The target is a bacterial protein containing a DUF4440 domain. Its binding site is made of strands and their neighboring loops, where aromatic and aliphatic side chains lie among polar and charged ones.

Target sequence: MNTSDLELAIAKEEKLLEAMQTNNIELLDRLLHDELLFHTPDGQTVTKAMDLNNYRSGHVNWRTLTPSDRMIHQIGDNIIVAVTVEIQGNYFGQEINGKFRYLRVWKQFHDDWKVIAGSVVVISST

The binder is an antibody Fv, with this starting sequence: VH: EVQLVQSGAEVKKPGASVKVSCKASGYTFTDHRIHWVRQAPGQGLEWIGGINPWNGTAYYRRKFQGRVTMTADTSTSTVYMELSSLRSEDTAVYYCARQTEVVFVSGNGLAYWGQGTLVTVSS VL: DVQVTQSPSSLSASVGDRVTITCRSSQSSKNIFGIDVLSWYLHKPGKAPQLLIYDASSRASGVPDRFSGSGSGTDFTLTISSLQPEDFATYYCLQLYNMVWTFGQGTKVEIK

Modelled complex:
């Protein structure tokens, strides 16, 4: 993967985290593919519509999102991102202060990149 | 040390409003939600609602929706609960409370409490 | 609305007794992280409630080890292994479900 593709992937990831942290529904709508499937740590499948509703309703509120340990692989018109995110926030009334590891797939559609799949696992429970 | 200090006792007539304050200290005010809990005479504890001081959003038990407003003032580290259209049934001790420090996803208990504020509604 | 019911509503006991209080909810307390968001409180007249147990079984700081919590999902138990004079109080469980916190009706533990 060349330097400009790597910089693009990082910029897209940072824009996604900004949208999540600010509950920017319009930006999330542009970054997420309509057919997106996402797995939560308990194995539930969340659609784009469900995810946007969780942000819109304020049931998901991330105060800080701090990425680290990013791995990025380009496979044709797809970019695979693995990243650890330290989260402070509230999820459906529960406070969160810990680390999660995301796997995301970005796919190019014309000149736009959209997240088409993802999952998150819990890194620290200590 | 974490402290929550509430405003003093209030006596109100039916139909009035009351605004109780809860001043927080000893932690980063915007990092934790503040909850309001009351106990009427001879009754159990009742959760009213909670506010996220980080963005000012609040969520209320349905029973209180439309009569309660919670606000946060980050400049004074103070949360307010206003209850309107008071009835005699609203006579209670009102508490503000904060969760334990959350480590990862653990710590979901109300560890820190204000001293309580008696609100008396009498005609 | 979530219904949270404690049993018994009251009990009489002597110092040294083993006391068991149950809490049952109409909705699972388990969140997407597998944590049961269920806590236990001690409350005496004229004082603020005191947190005893959080996350179903975790003892809060400074709480004696005679207090223990167990259970999962919808059914929970608070156990006091050997009741002390300071333990005569009303006990409450508290559950989080979808933004809403719901107390049980309380269990009064009285001296026999």
């Amino acid at each position: 993967m060349n330097t400009s593709d790597l910089e693009l992937a990082i910029a897209k990831e940072e824009k996604l985290l900004e949208a999540m942290q600010t509950n920017n529904i319009e930006l999330l709508d542009r970054l997420l593919h309509d057919e997106l499937l996402f797995h939560t740590p308990d194995g539930q499948t969340v659609t784009k519509a469900m995810d946007l509703n969780n942000y819109r309703s304020g049931h998901v509120n991330w105060r800080t999102l701090t990425p680290s340990d990013r791995m990025i692989h380009q496979i044709g018109d797809n970019i695979i991102v693995a990243v650890t995110v330290e989260i402070q926030g509230n999820y459906f009334g529960q406070e969160i202060n810990g680390k999660f590891r995301y796997l995301r797939v970005w796919k190019q559609f014309h000149d736009d990149w959209k997240v088409i799949a993802g999952s998150v696992v819990v890194i620290s429970s200590t | 040390e974490v402290q929550l200090v509430q405003s003093g006792a209030e006596v109100k007539k039916p139909g009035a409003s009351v605004k109780v304050s809860c001043k927080a200290s000893g932690y980063t005010f915007t990092d934790h939600r503040i909850h309001w809990v009351r106990q009427a005479p001879g009754q159990g504890l009742e959760w009213i609602g909670g506010i996220n001081p980080w963005n000012g959003t609040a969520y209320y038990r349905r029973k209180f929706q439309g009569r309660v407003t919670m606000t946060a003032d980050t400049s004074t580290s103070t949360v307010y609960m206003e209850l309107s259209s008071l009835r005699s049934e609203d006579t209670a001790v009102y508490y503000c409370a904060r969760q334990t420090e959350v480590v990862f996803v653990s710590g979901n208990g109300l560890a820190y409490w204000g001293q309580g504020t008696l609100v008396t509604v009498s005609s | 609305d979530v219904q949270v019911t404690q049993s018994p509503s009251s009990l009489s006991a002597s110092v040294g007794d083993r006391v068991t209080i149950t809490c049952r909810s109409s909705q699972s307390s388990k969140n997407i992280f597998g944590i049961d968001v269920l806590s236990w409180y001690l409350h005496k007249p004229g004082k603020a409630p005191q947190l005893l147990i959080y996350d179903a079984s975790s003892r809060a700081s400074g709480v004696p080890d005679r207090f223990s919590g167990s259970g999962s999902g919808t059914d929970f138990t608070l156990t006091i292994s050997s009741l002390q004079p300071e333990d005569f109080a009303t006990y409450y469980c508290l559950q989080l479900y979808n933004m809403v916190w719901t107390f049980g009706q309380g269990t009064k533990v009285e001296i026999k």

Binder residues carry the prefix H: or L: for the heavy or light chain, and residues without a prefix belong to the target. Numbering is sequential along each chain. All structures and binding effects here are computed, and none has been tested by experiment. Each variant is built on the running best, initially the starting design, and compared with it.

## Variant 1: H:W54G

H:Trp54, in CDR-H2, rests against the target's Arg63. With H:W54G installed, the design is predicted to be an inferior binder. Glycine cannot be placed reliably in the model, but the likely cost is the indole, whose flat face suits an arginine side chain. Glycine may also loosen the loop.

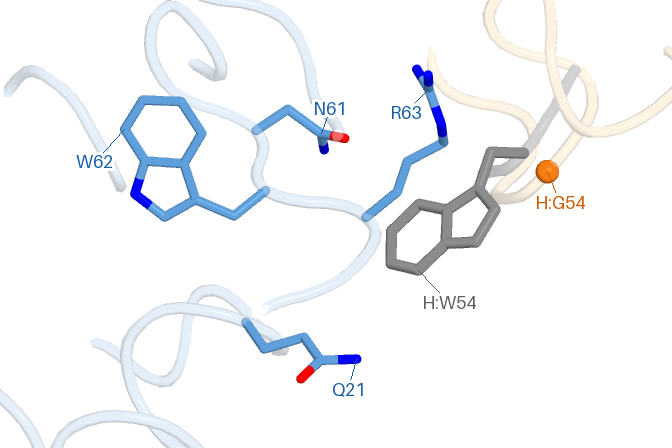
H:W54G beside target Asn61, Trp62 and Arg63, with the old side chain in gray, the new residue in orange and the target in blue. Each close-up shows one of several predicted models, with close polar atoms joined by dashes; the text goes by what most predictions agree on, which may be fewer bonds.

## Variant 2: L:I32L

L:Ile32, in CDR-L1, lies against Asp42 and Tyr91. The L:I32L variant loses a great deal of predicted affinity, and its contacts are uncertain. Leucine matches isoleucine in size but branches one carbon farther out, which suggests that shape matters here as well as hydrophobicity.

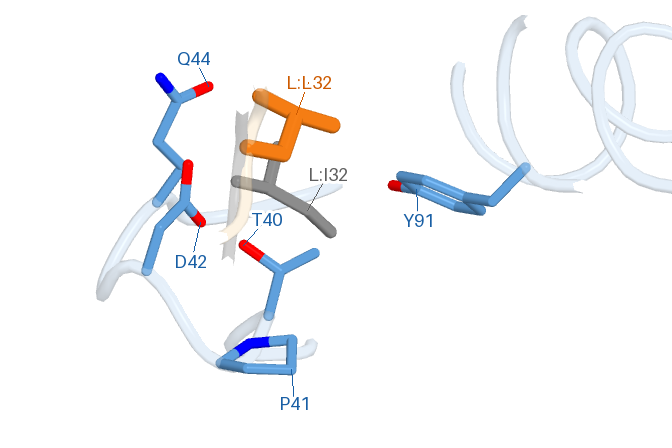
L:I32L with target Thr40, Pro41, Asp42 and Tyr91.

## Variant 3: H:R33K

Next comes H:R33K in CDR-H1, where the arginine only grazes Asn90 and Glu95. Predicted affinity for the target worsens sharply. No dependable pose emerges, and such light original contacts do not explain the loss. Keeping the positive charge is evidently not enough.

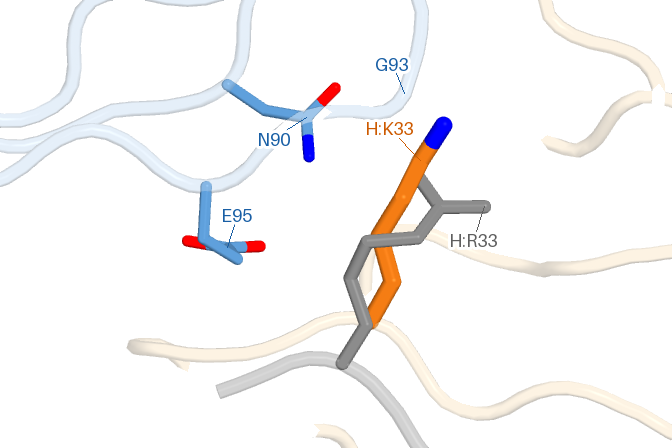
H:R33K near target Asn90, Gly93 and Glu95.

## Variant 4: H:V102Y

H:Val102, in CDR-H3, sits against Glu95 and Ile96 while its backbone hydrogen-bonds to Asn97. If you make H:V102Y, modeled binding goes down steeply. The tyrosine's position is unresolved. Its ring may be too large for the space, pushing the loop's backbone away from the target strand.

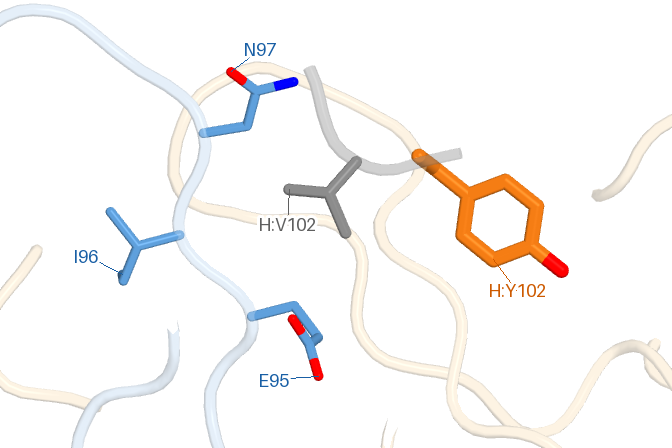
H:V102Y with target Glu95, Ile96 and Asn97.

## Variant 5: H:V105Y

Farther along CDR-H3, H:Val105 hydrogen-bonds to Gln94 through its backbone. Benchmarked against the running best, the H:V105Y variant ranks lower for predicted binding, and its geometry is uncertain. Tyrosine could make the same backbone bond, so the cause may be added bulk or the loss of valine's conformational preferences. The starting design remains the running best.

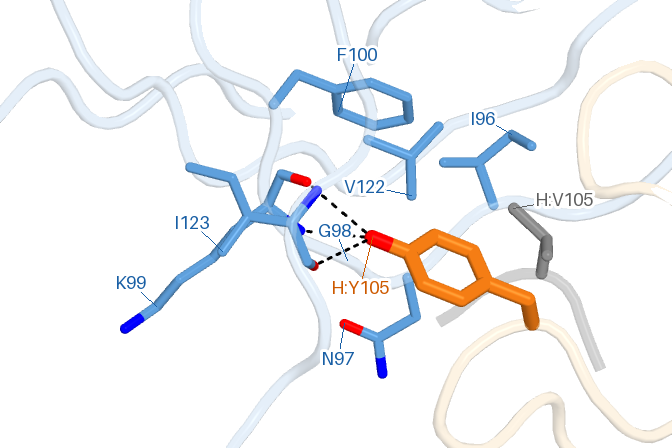
H:V105Y among target Ile96, Phe100, Val122 and Ile123.

## Variant 6: L:M99A

L:Met99, in CDR-L3, contacts His59 and Phe92 and shares a main-chain hydrogen bond with Phe92. With L:M99A installed, the design is predicted to be a superior binder, and it becomes the running best.

Alanine keeps all of these interactions. Elsewhere, H:Tyr59 meets the target's His59, H:Asn108 hydrogen-bonds to Gln94 and L:Ile32 reaches Thr40, although L:Leu96 loses touch with Gln94. A methyl group appears sufficient here, and trimming the side chain may let both chains settle more closely.

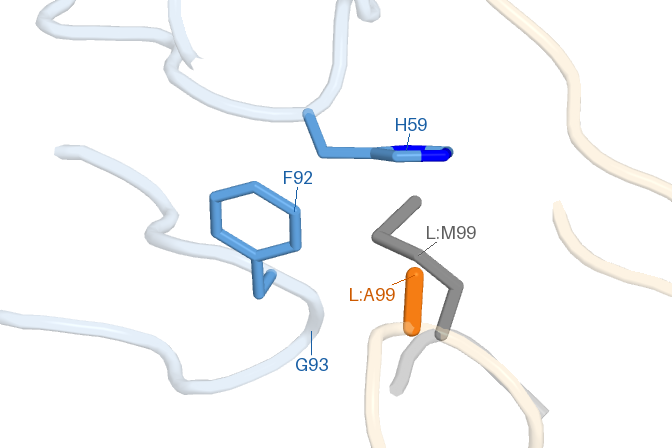
L:M99A beside target His59, Phe92 and Gly93.

## Variant 7: L:I32N/L:L96S

L:Ile32 now touches Thr40, Asp42 and Tyr91 and pairs its backbone with that of Asp42. L:Leu96, in CDR-L3, covers Gly93. The L:I32N/L:L96S variant loses much of its predicted affinity, and neither new residue has a reliable position. Both substitutions exchange a hydrocarbon for a polar group, plausibly weakening the packing, but their effects cannot be separated.

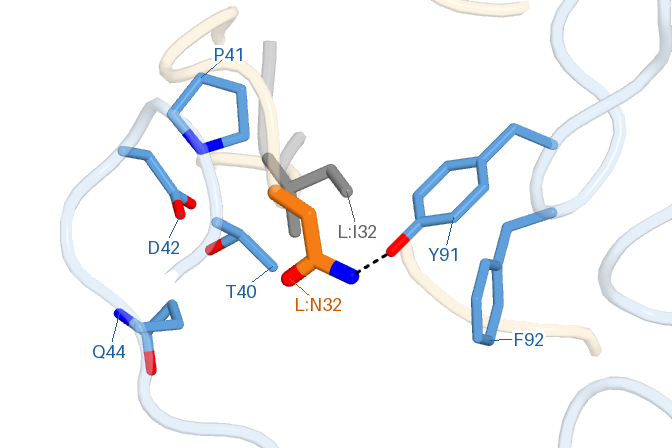
The L:I32N substitution with target Thr40, Asp42, Tyr91 and Phe92.

## Variant 8: L:I32L

L:I32L returns, this time alongside L:Ala99, with the isoleucine contacting Thr40, Asp42 and Tyr91. Predicted affinity again worsens greatly, without a trustworthy pose. The same result in both backgrounds strengthens the inference that this spot suits isoleucine's branching close to the backbone.

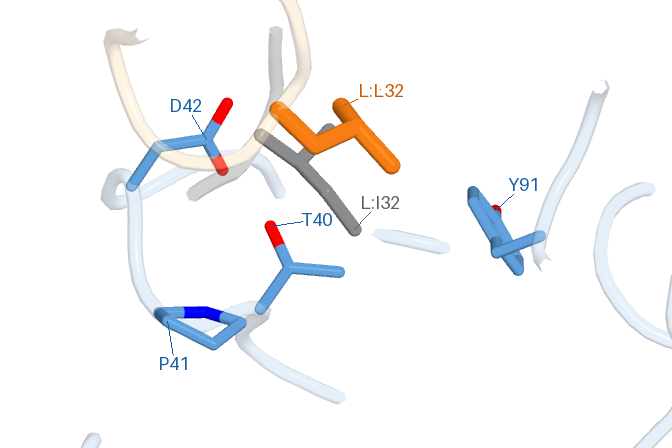
L:I32L near target Thr40, Pro41, Asp42 and Tyr91.

## Variant 9: H:F104A/H:N108D

In CDR-H3, H:Phe104 makes a main-chain hydrogen bond with Asn97 and lies against Gly98, Phe100 and Val122. H:Asn108 hydrogen-bonds to Gln94. If you make H:F104A/H:N108D, computed binding falls a long way. The new contacts are unknown. Alanine gives up most of a side chain, while aspartate loses a hydrogen-bond donor and may bring negative charge near Glu95. Either or both could be responsible.

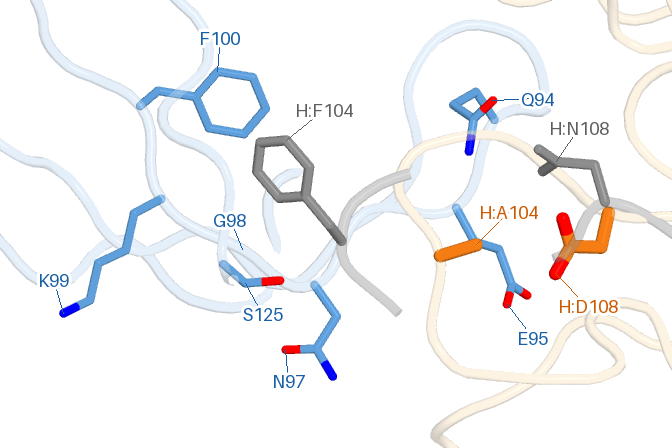
H:F104A/H:N108D laid onto the earlier design's pose, with target Gln94, Glu95, Asn97 and Phe100.

## Variant 10: L:N98K

L:Asn98, in CDR-L3, only brushes Phe92. Against the running best, the L:N98K variant ranks lower for predicted binding. Lysine makes equally little contact, but H:Phe104 loses Phe100 and L:Ile32 loses Thr40. The effect therefore seems indirect, perhaps a small shift in how the Fv sits.

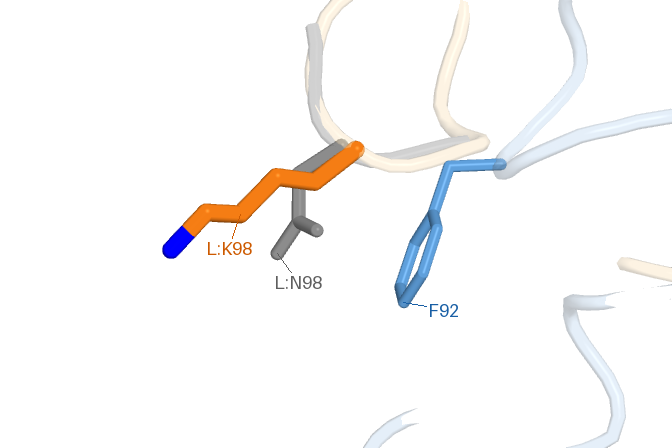
L:N98K next to target Phe92.

## Variant 11: L:I35T/L:A99L

L:Ile35, in CDR-L1, is just within reach of Gln94, while L:Ala99 fits against His59 and Phe92. With L:I35T/L:A99L installed, the design is expected to be a far inferior binder, and its arrangement is uncertain. Leucine may crowd a position where alanine already outranks methionine, though the threonine could also contribute.

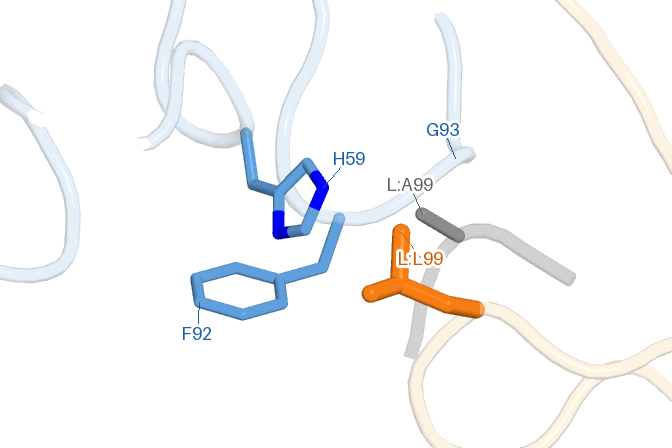
The L:A99L substitution with target His59, Phe92 and Gly93.

## Variant 12: H:Q99V

H:Gln99, at the base of CDR-H3, leans on Glu95. The H:Q99V variant gains predicted affinity, so the substitution joins L:M99A in the running best.

Valine still touches Glu95, and H:His32 now does too. H:Asn108 trades its hydrogen bond to Gln94 for packing against that residue and bonds to the Glu95 backbone instead. H:Phe104 loses contact with Phe100 and Val122. The compact valine may help its neighbors gather around Glu95.

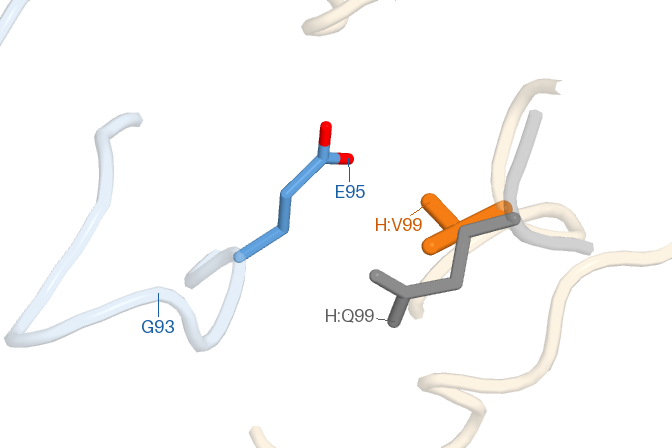
H:Q99V near target Gly93 and Glu95.

## Variant 13: H:N108H

H:N108H replaces the asparagine that now nestles against Gln94 and Glu95 and bonds to the latter's backbone. Predicted affinity worsens severely. Histidine has no reliable placement, but its larger ring probably cannot reproduce the amide's hydrogen bond in the same space.

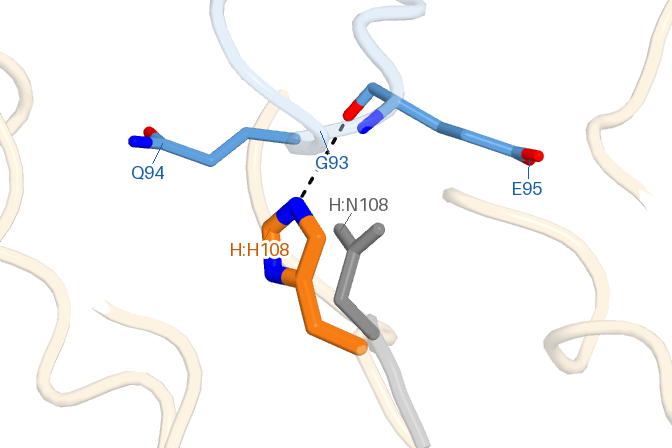
H:N108H with target Gly93, Gln94 and Glu95.

## Variant 14: H:D31E/L:F33W

H:Asp31, in CDR-H1, engages Arg63 through packing, a backbone hydrogen bond and a salt bridge. L:Phe33, in CDR-L1, sits among Pro41, Tyr91, Gln94, Ile96 and Phe100. If you make H:D31E/L:F33W, modeled binding goes down.

Glutamate keeps the packing and backbone bond but loses the salt bridge. Tryptophan keeps phenylalanine's partners and adds Val122, while L:Ile32 loses its packing against Asp42. The larger ring may displace its neighbor, although neither substitution can be blamed alone.

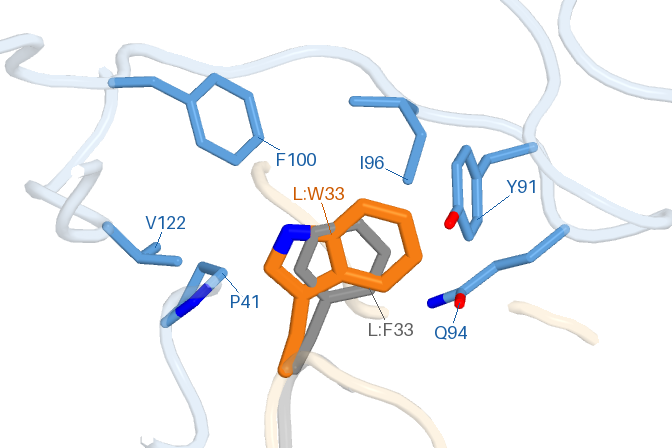
The L:F33W substitution among target Pro41, Tyr91, Gln94, Ile96, Phe100 and Val122.

## Variant 15: H:F104N

In the running best, H:Phe104 retains its main-chain bond with Asn97 but now lies against Ser124 and Ser125. Benchmarked against that design, the H:F104N variant ranks higher for predicted binding and is carried forward.

Asparagine preserves the Asn97 bond and adds a hydrogen bond to the backbone of Ile123. With the ring already away from Phe100 and Val122, a small amide probably suits these polar surroundings better.

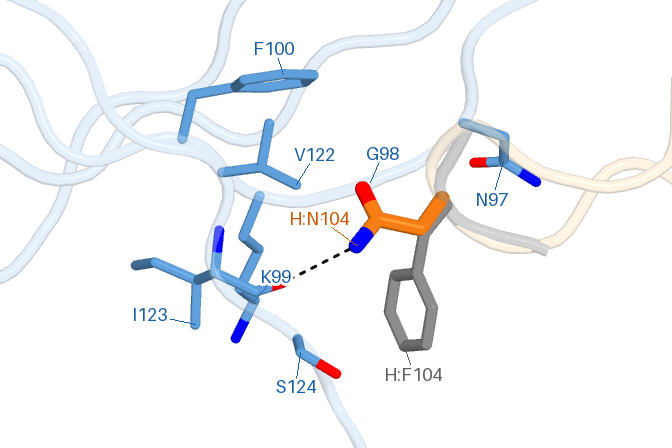
H:F104N with target Asn97, Phe100, Ile123 and Ser124.

## Variant 16: H:D31I/H:R33T

In CDR-H1, H:Asp31 holds Arg63 by a salt bridge and a backbone hydrogen bond. H:Arg33 rests on Asn90 and bonds through its backbone to Glu95. With H:D31I/H:R33T installed, the design is predicted to be a superior binder, and both substitutions are kept.

Isoleucine gives up the polar bonds and simply packs against Arg63. Threonine retains the backbone bond and adds hydrogen bonds to Asn90 and Glu95. Nearby, H:Trp54 touches Asn61, H:Asn55 hydrogen-bonds to it, and H:Val102 regains its backbone bond to Asn97. A closer fit may outweigh the lost salt bridge, but the credit belongs to the pair.

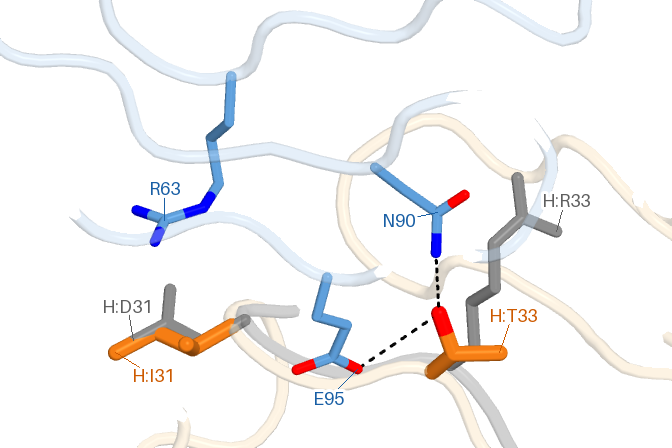
H:D31I/H:R33T with target Arg63, Asn90 and Glu95.

## What the target wants

The best design overall combines H:D31I/H:R33T/H:Q99V/H:F104N/L:M99A. It ranks far above the start for predicted binding, and its interface is modeled with confidence.

Final sequence: VH: EVQLVQSGAEVKKPGASVKVSCKASGYTFTIHTIHWVRQAPGQGLEWIGGINPWNGTAYYRRKFQGRVTMTADTSTSTVYMELSSLRSEDTAVYYCARVTEVVNVSGNGLAYWGQGTLVTVSS VL: DVQVTQSPSSLSASVGDRVTITCRSSQSSKNIFGIDVLSWYLHKPGKAPQLLIYDASSRASGVPDRFSGSGSGTDFTLTISSLQPEDFATYYCLQLYNAVWTFGQGTKVEIK

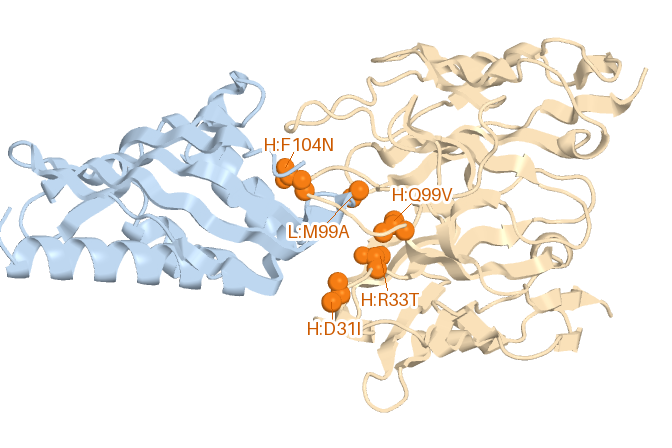
The final complex, with the target in pale blue, the binder in pale orange and the side chains that differ from the start as orange spheres.

The modeled interface centers on the target stretch from Asn90 to Asn97. In the heavy chain, the predictions favor compact residues around it: H:Val99 and H:Val102 for packing, and H:Thr33 and H:Asn108 for hydrogen bonds to Glu95, supported by H:His32. H:Val105 links Gln94 with Ile96 and Phe100, while the amide-bearing H:Asn104 engages the target backbone. To one side, H:Ile31 and H:Trp54 offer nonpolar surface to Arg63.

In the light chain, the predictions favor hydrophobic residues of particular shapes: β-branched L:Ile32 against Asp42 and Tyr91, aromatic L:Phe33 among Tyr91, Ile96 and Phe100, L:Leu96 over Gly93, and small L:Ala99 beside Phe92.

They disfavor tyrosine in place of H:Val102 or H:Val105, histidine in place of H:Asn108, glycine in place of H:Trp54, and lysine at H:33 or L:98. Even leucine at L:32 is predicted to be very costly. On this surface, close fit and well-placed hydrogen bonds appear to count for more than added bulk or charge.